Fitting a helical minibinder to a Stentor glutaredoxin domain

A protein surface that mixes oily side chains with acidic ones poses an awkward problem. A partner can gain by covering the hydrocarbon, but it pays for every charged or polar group that it pulls out of water and leaves unpaired. The site considered here, on a glutaredoxin domain-containing protein from Stentor coeruleus, had just this mixture, with leucines and isoleucines lying among glutamates and glutamines.

The target sequence was: MGCQYSGYNNNDEIQTNISEPLIDIIKCQFEEYKVLVYSKSDCEDSQKVKQIFRQNDITFEYFEVDNMNEGPQLLVILQKITSRKNPPFVFIKGKFYGSSKEVKNGFASGELSKALLN

The starting design, a minibinder of 73 residues, was: QEEEEEDEEDATEEERRVRARIRQVVARAKAAKGKGPSFRELTRRYFSQLVRLLQELNALKRARAARRAALSQ

Co-folded model of the target and the binder:
Amino acid sequence: MGCQYSGYNNNDEIQTNISEPLIDIIKCQFEEYKVLVYSKSDCEDSQKVKQIFRQNDITFEYFEVDNMNEGPQLLVILQKITSRKNPPFVFIKGKFYGSSKEVKNGFASGELSKALLN
Amino acid sequence: QEEEEEDEEDATEEERRVRARIRQVVARAKAAKGKGPSFRELTRRYFSQLVRLLQELNALKRARAARRAALSQ
């Protein structure tokens, strides 16, 4: 019963039929928040990202995809936009920044601070 | 991606109505961008509505394909 999240049949059906209107809506969110995290509520990597932002007084907004009725459809769109399988998906100033590993490494290197400034 | 035009030419009246509603939802969401105090709520509302309409459209398209296959028997 290999029911890993990345069921490609579901992804292909959404991508081939009518994903463009959903992409349009999601892109509106990228422009409204300087730091935006699409996360899952019981995901350790999502919590690590939020913790880094909170500890450094970085204002952010988040949407927990597992708390939405249409969460699976949202996840397919995010996977298409980012080419990543799993939350968290972190967007900074309208651009995909990465997941928890990129946030952790970018904080340690100072690149995250540069991405937040202009 | 590439088959959407052919499907639209064979679309039923119900499919055309659902597509029109989809276009209206997208237009309203874009017009609401940056307005009002709760863009989060507006985005969640429109996204949910759009997913439901897209699911309805897909179901209608599958029913049409099944009817065409049955008539070809």
């Amino acid at each position: 019963m290999g029911c890993q999240y990345s069921g490609y049949n579901n992804n292909d059906e959404i991508q081939t039929n009518i994903s463009e209107p959903l992409i349009d809506i999601i892109k509106c969110q990228f422009e409204e928040y300087k730091v935006l995290v699409y996360s899952k509520s019981d995901c350790e990597d999502s919590q690590k990202v939020k913790q880094i932002f909170r500890q450094n007084d970085i204002t952010f907004e988040y949407f927990e995809v597992d708390n939405m009725n249409e969460g699976p459809q949202l996840l397919v769109i995010l996977q298409k936009i980012t080419s990543r399988k799993n939350p968290p998906f972190v967007f900074i100033k309208g651009k995909f920044y990465g997941s928890s590993k990129e946030v952790k490494n970018g904080f340690a290197s100072g690149e995250l601070s540069k991405a937040l400034l202009n | 991606q590439e088959e959407e035009e052919e499907d639209e030419e064979d679309a039923t009246e119900e499919e055309r109505r659902v597509r029109a509603r989809i276009r209206q939802v997208v237009a309203r969401a874009k017009a609401a961008k940056g307005k009002g105090p709760s863009f989060r709520e507006l985005t969640r509302r429109y996204f949910s509505q759009l997913v439901r309409l897209l699911q309805e459209l897909n179901a209608l398209k599958r029913a049409r394909a099944a009817r065409r296959a049955a008539l070809s028997q």

The binder met the target with its second and third helices and the loop between them. A script chose the edits, and each mutant was built from and compared with the incumbent, the best design up to that point. All structures and binding outcomes here were computational estimates, and none was measured.

The first mutant, E4D, shortened a glutamate in the binder's first helix that only grazed the target's Thr16 and Asn17. Predicted binding was about the same, and the starting design stayed. Asp4 made no lasting contact, and there had probably been little to lose.

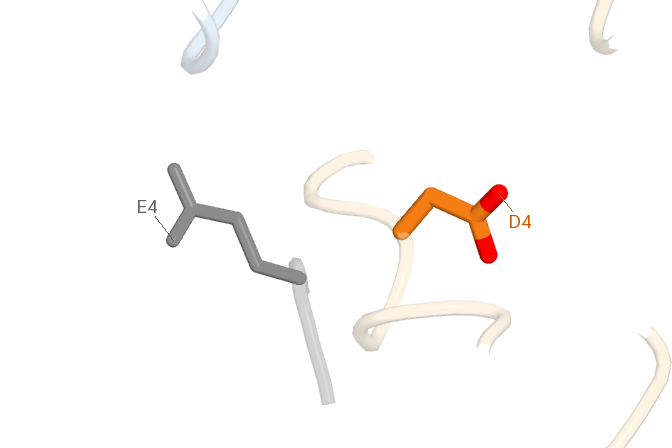
E4D, with the old side chain gray and the new one orange; target residues, blue in close-ups, are too distant to appear here. In every panel, a dashed line is a polar contact in that particular model; the text follows the consensus of the predictions, so the two can differ.

F47H changed a third-helix phenylalanine that lay against the target's Leu22, Ile25, Ile26, Glu70 and Leu74. The mutant was a far poorer predicted binder and was dropped. It could not be placed on the target with any confidence. Histidine is smaller and much more polar, so it was probably ill suited to this largely oily patch.

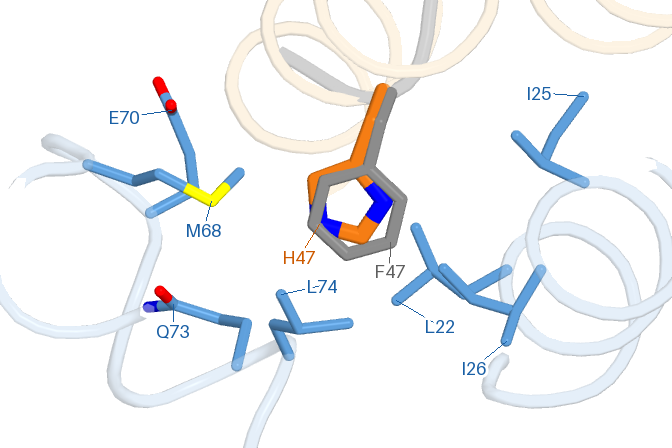
F47H, overlaid on the earlier pose, among target Leu22, Ile25, Ile26, Glu70 and Leu74.

One helical turn along, L50Y replaced a leucine resting on target Pro21, Leu22 and Ile25. This too gave a much poorer predicted binder, with no reliable pose to inspect. A plausible reading is that the space could not accommodate a rigid ring tipped with a hydroxyl.

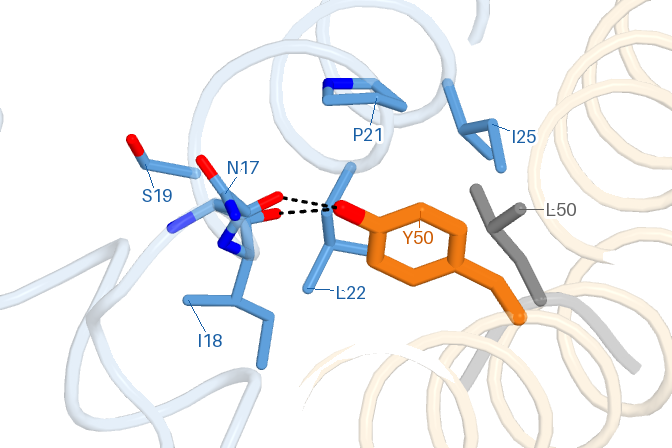
L50Y beside target Ile18, Pro21, Leu22 and Ile25.

The next mutant combined I22L, V26I and L57A. The binder's Ile22 and Val26, in the second helix, both touched target Pro21, while Leu57 in the third brushed target Ile18. The combination was a far poorer predicted binder and was discarded. Its placement was uncertain, so contacts could not explain the loss, and no single edit could be blamed.

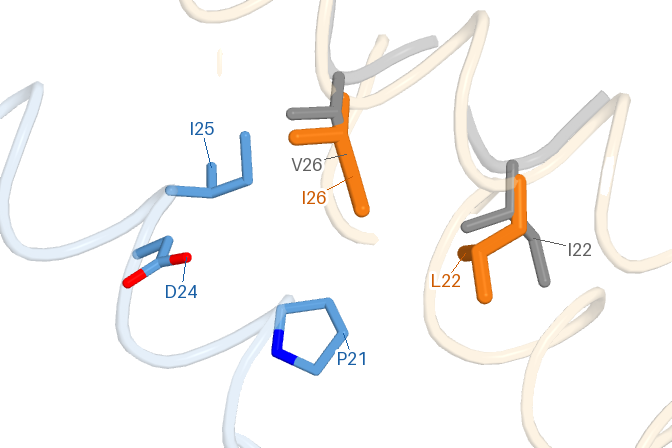
I22L and V26I near target Pro21, Asp24 and Ile25.

N58Q added a methylene to a third-helix asparagine that just reached target Ile18. The result was a better predicted binder, and it became the incumbent. Gln58 settled against Ile18 and hydrogen-bonded to the backbone of target Gln15. The extra length apparently brought the same amide within reach of a target loop, where backbone groups are often free to take a partner.

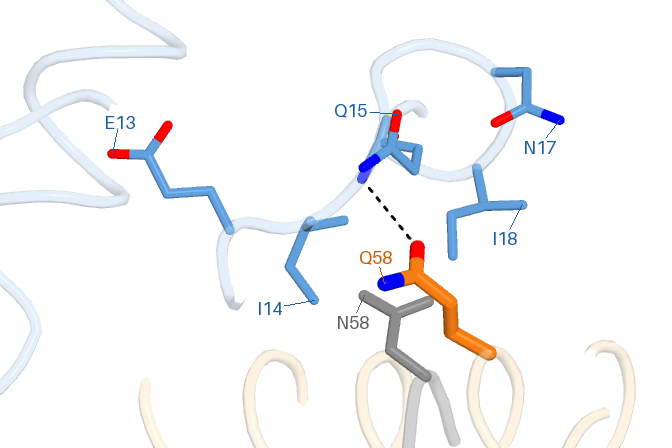
N58Q alongside target Glu13, Ile14, Gln15, Asn17 and Ile18.

R40F altered an arginine near the start of the third helix. It had formed a salt bridge with target Glu61, hydrogen-bonded to the backbone of Tyr62 and leaned on Glu61 and Phe63. The mutant was neither a better nor a poorer predicted binder, so arginine stayed. Phe40 kept only the contact with Phe63. Either aromatic packing made up for the polar bonds, or those bonds were worth little in competition with water.

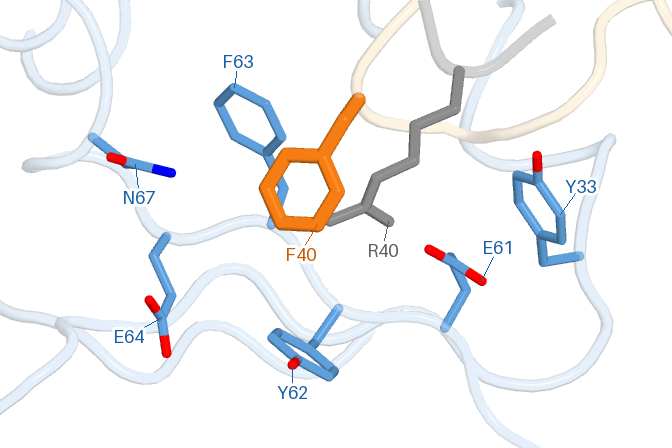
R40F with target Tyr33, Glu61, Tyr62 and Phe63.

A29W, R40L and L54W were tried together. Binder Ala29, in the second helix, touched target Ile25; Arg40 held the target strand from Glu61 to Phe63; and Leu54, in the third helix, covered target Ile18 and Leu22. A far poorer predicted binder resulted. Trp29 extended to target Gln29, Trp54 extended to Ser19, and Leu40 retained only Phe63. The whole binder shifted, making some new contacts but losing its second-helix packing on target Pro21 and its salt bridge to Glu31. The bulky tryptophans may have forced the move, though neither was tested alone.

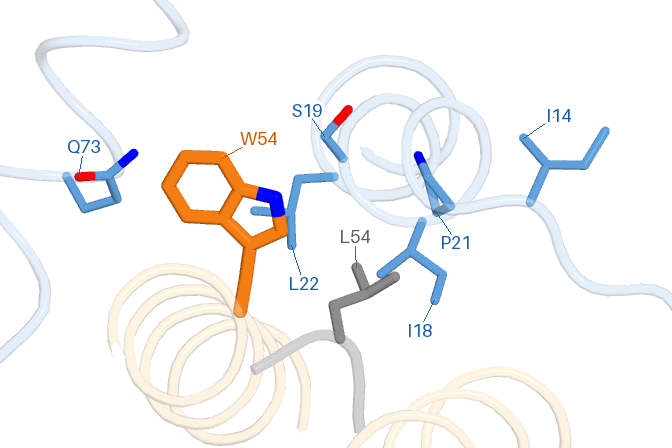
L54W among target Ile14, Ile18, Ser19, Pro21 and Leu22.

R44E reversed the charge of a third-helix residue that lay on target Met68. This mutant was a far better predicted binder and took over as the incumbent. Glu44 touched both Phe63 and Met68, and binder Lys33 gained contact with target Cys28. Meanwhile, binder Ala29 left target Ile25, and binder Ser48 lost its hydrogen bond to target Glu70. These modest changes did not explain so large a gain, and no new salt bridge to the target appeared. Perhaps the shorter side chain fitted better, or eased repulsion among the binder's own arginines.

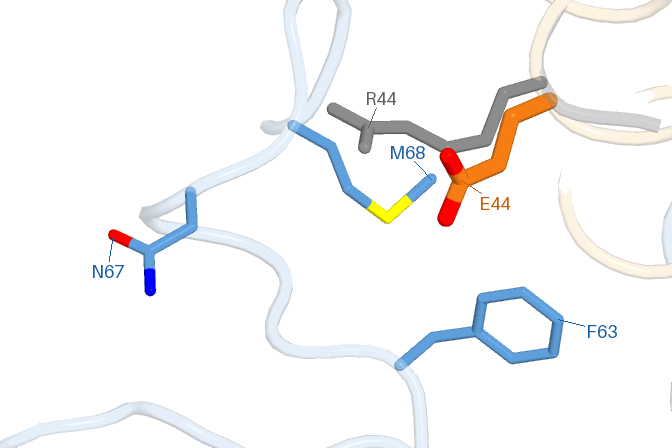
R44E next to target Phe63, Asn67 and Met68.

Another mutant carried E4L, K33H and L54I. In the incumbent, Glu4 touched target Asn17, the loop residue Lys33 lay on target Cys28 and paired with Glu31, and Leu54 covered target Ile14, Ile18 and Leu22. It proved a much poorer predicted binder. Leu4 scarcely met Asn17, His33 traded the salt bridge for packing and a hydrogen bond to target Glu32, and Ile54 added target Pro21, while other third-helix contacts fell away. The missing charge pair or the branched isoleucine could have been responsible, but their effects could not be separated.

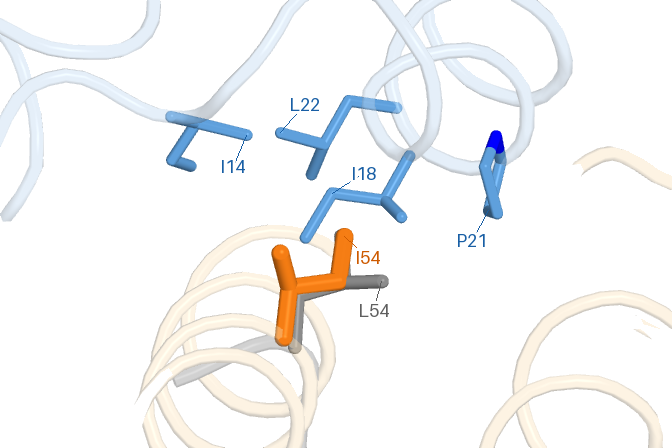
L54I with target Ile14, Ile18, Pro21 and Leu22.

G36S gave a side chain to a loop glycine that lightly touched target Glu32 and Tyr33. That made a poorer predicted binder, and glycine was retained. Ser36 found no steady partner, and binder Phe39 lost contact with target Gln29. Glycine permits backbone angles that strain other residues, and the loop may have relied on that freedom.

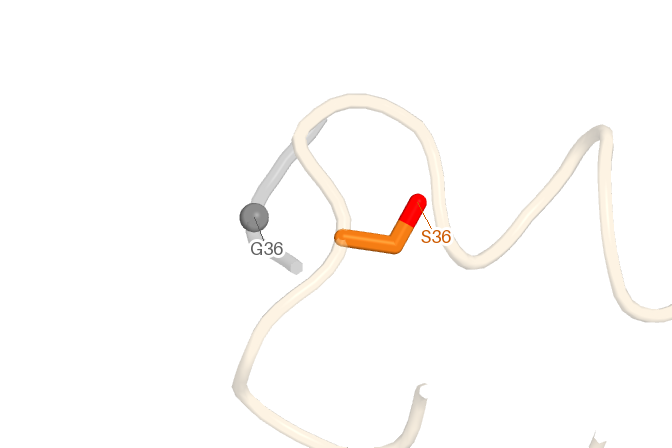
G36S, with the old binder overlaid on the new pose and no target residue near enough to draw.

R40Y, T43H and S48Q all fell in the third helix. Arg40 bound the target strand as before, Thr43 touched and hydrogen-bonded to target Gln29, and Ser48 skimmed target Asn69 and Glu70. Together they produced a poorer predicted binder and were set aside. Tyr40 kept only target Phe63, His43 left Gln29 for Met68, and Gln48 rested on Glu70. Since an aromatic ring had been tolerated at position 40 earlier, suspicion leaned toward the other edits, without proof.

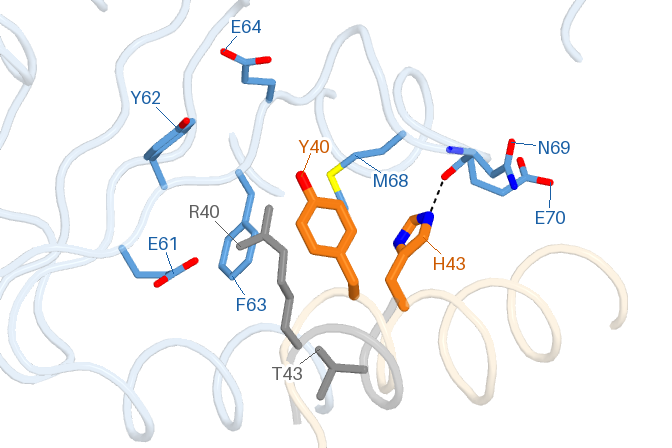
R40Y and T43H near target Glu61, Tyr62, Phe63 and Met68.

T43I, S48A and L50A came next. They replaced the threonine bonded to target Gln29, the serine near Asn69 and Glu70, and the leucine lying on Pro21, Leu22 and Ile25. The mutant was a better predicted binder, and all three edits passed into the incumbent. Ile43 lay against target Ile25 and Gln29, Ala48 met Asn69, and Ala50 only grazed Leu22 and Ile25. The binder's Val26 and Ala29 also closed onto target Ile25, and Gln58 reached target Ile14. More hydrocarbon around Ile25, with less bulk at position 50, may have let the helices seat more snugly, although the credit belonged to the set.

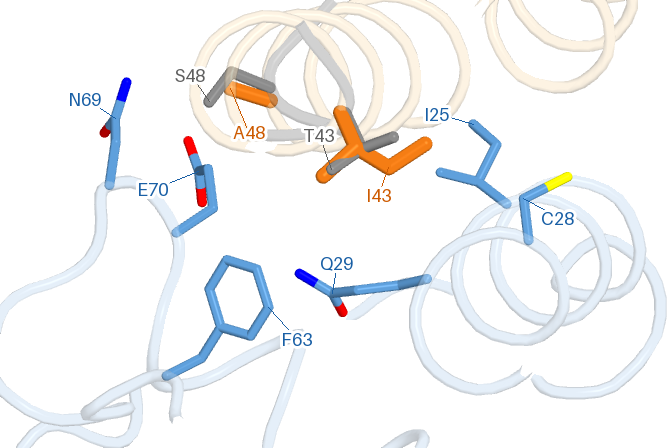
T43I and S48A with target Ile25, Gln29, Asn69 and Glu70.

K35G removed the side chain of a loop lysine in marginal contact with target Glu32. The mutant came out a poorer predicted binder and was not kept. Gly35 still brushed Glu32, but far away the binder's Gln55 and Gln58 let go of target Ile14, and Gln58 lost its bond to the Gln15 backbone. Local contacts offered no explanation; a looser loop might have changed how the third helix lay.

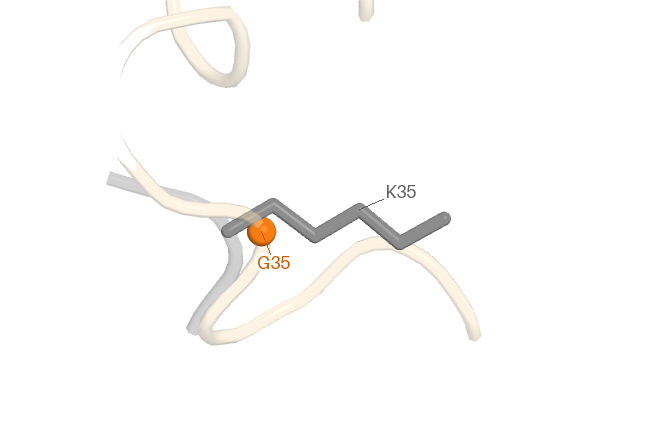
K35G, with no target residue close enough to show.

Next door, G34R replaced a glycine whose backbone hydrogen-bonded to target Glu32. It yielded a far poorer predicted binder. Despite its complementary charge, Arg34 hardly touched Glu32, and the backbone bond was gone, as was some third-helix packing on target Ile25 and Ile14. The bond probably depended on a loop shape that glycine adopts easily.

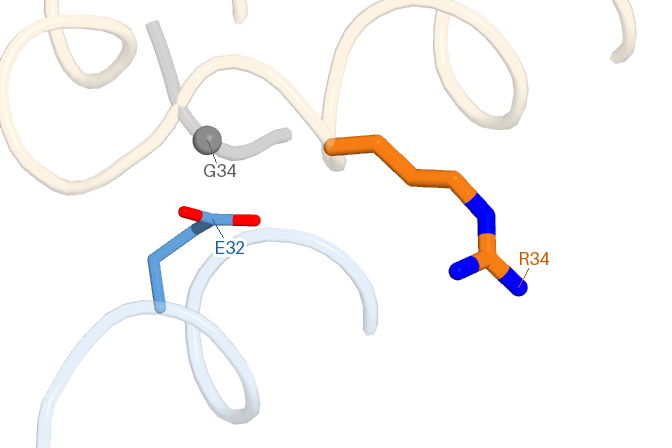
G34R beside target Glu32.

E2P put proline near the binder's amino terminus, where glutamate had no regular contact with the target. The mutant was an equivalent predicted binder, and the incumbent stood. Pro2 was just as detached, and proline is usually tolerated at the very start of a helix.

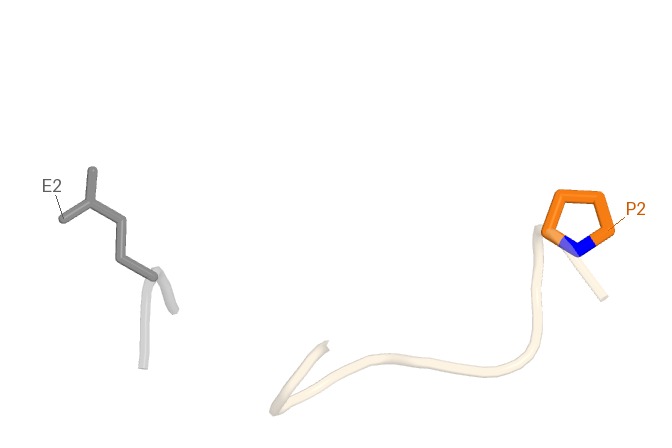
E2P, with the old binder laid over the new pose and no target residue in range.

E9K reversed the charge of another first-helix glutamate with no steady partner on the target. Predicted binding was essentially unchanged, and the edit was left behind. Lys9 found no partner either, suggesting that positive charge placed away from the interface did little, even against an acidic target.

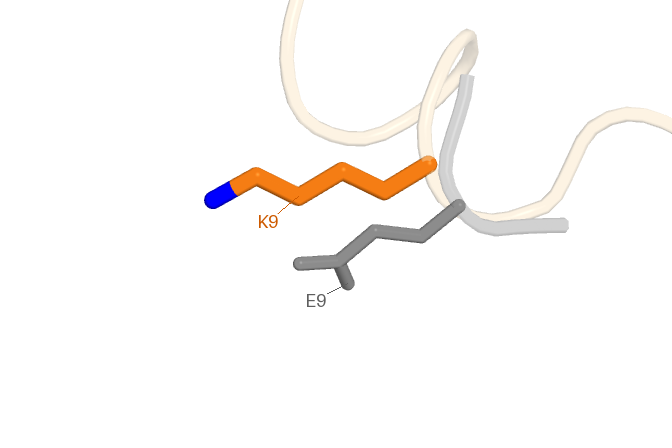
E9K, with the old binder superimposed on the new pose and no target residue nearby.

A29M, I43F and Q58V were then combined. Ala29 touched target Ile25, Ile43 touched target Ile25 and Gln29, and Gln58 lay on target Ile14 and Ile18 while bonding to the backbones of Glu13 and Gln15. As a predicted binder the mutant was about level with the incumbent, which remained. Met29 added target Cys28, and Phe43 added Ile26 and Phe63. Val58 kept only Ile18, while binder Arg62 formed a salt bridge with target Glu13. The gains may have offset the lost hydrogen bonds.

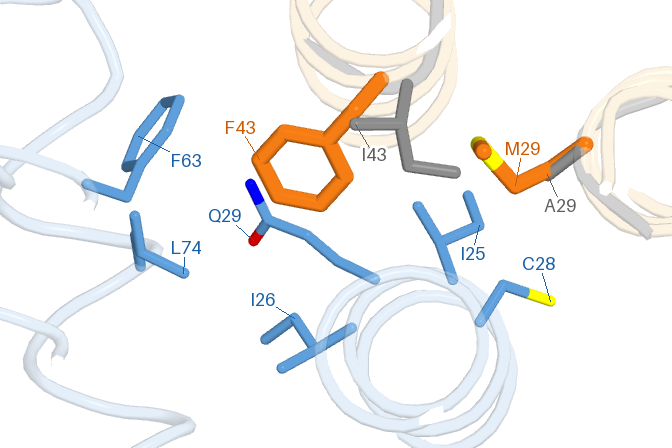
A29M and I43F among target Ile25, Ile26, Cys28, Gln29 and Phe63.

R40P replaced the arginine that engaged target Glu61, Tyr62 and Phe63. This was a poorer predicted binder, and the incumbent held. Pro40 touched only Phe63, and the binder's Ile43, Glu44 and Leu54 lost contact with target Ile25, Phe63 and Ile14, respectively. Phenylalanine had shed the same polar bonds without evident cost, so proline's constraint on the helix backbone was the likelier cause.

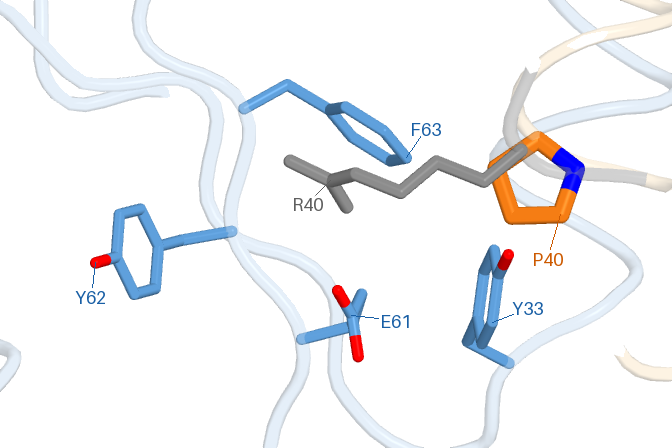
R40P with target Tyr33, Glu61, Tyr62 and Phe63.

The best design overall carried T43I, R44E, S48A, L50A and N58Q. It was a far better predicted binder than the start, with a confidently modelled interface.

Its sequence was: QEEEEEDEEDATEEERRVRARIRQVVARAKAAKGKGPSFRELIERYFAQAVRLLQELQALKRARAARRAALSQ

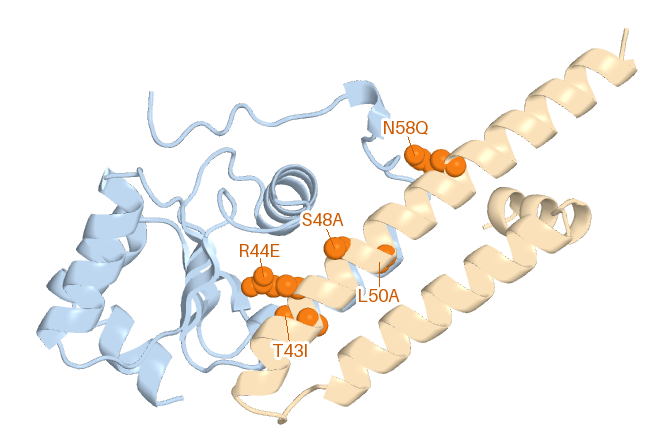
The final complex, with the target pale blue, the binder pale orange and the side chains that differ from the start as orange spheres.

For this target, the predictions favored a hydrophobic third-helix face, with binder Phe47, Val51 and Leu54 spanning the target's Leu22, Ile25, Ile26 and Leu74 and its loop residues Ile14 and Ile18. The binder's Ile22, Val26 and Ala29 covered target Pro21 and Ile25 from the second helix. A nonpolar residue at binder position 43 with alanines at 48 and 50 was favored as a group. The clearest individual gains came from glutamate at 44, against target Phe63 and Met68, and glutamine at 58, long enough to bond to the target's loop backbone. Position 40 accepted either arginine or phenylalanine.

The predictions also favored leaving the binder's loop intact, with glycines at 34 and 36, lysine at 35 and, less certainly, Lys33 paired with target Glu31. They argued against histidine at 47, tyrosine at 50 and proline at 40, and, from combined edits only, against reshaping positions 22, 26 and 54. Single edits in the first helix made little predicted difference, so the preferences lay in the snug oily center, the polar contacts at its rim and the loop joining the two contacting helices.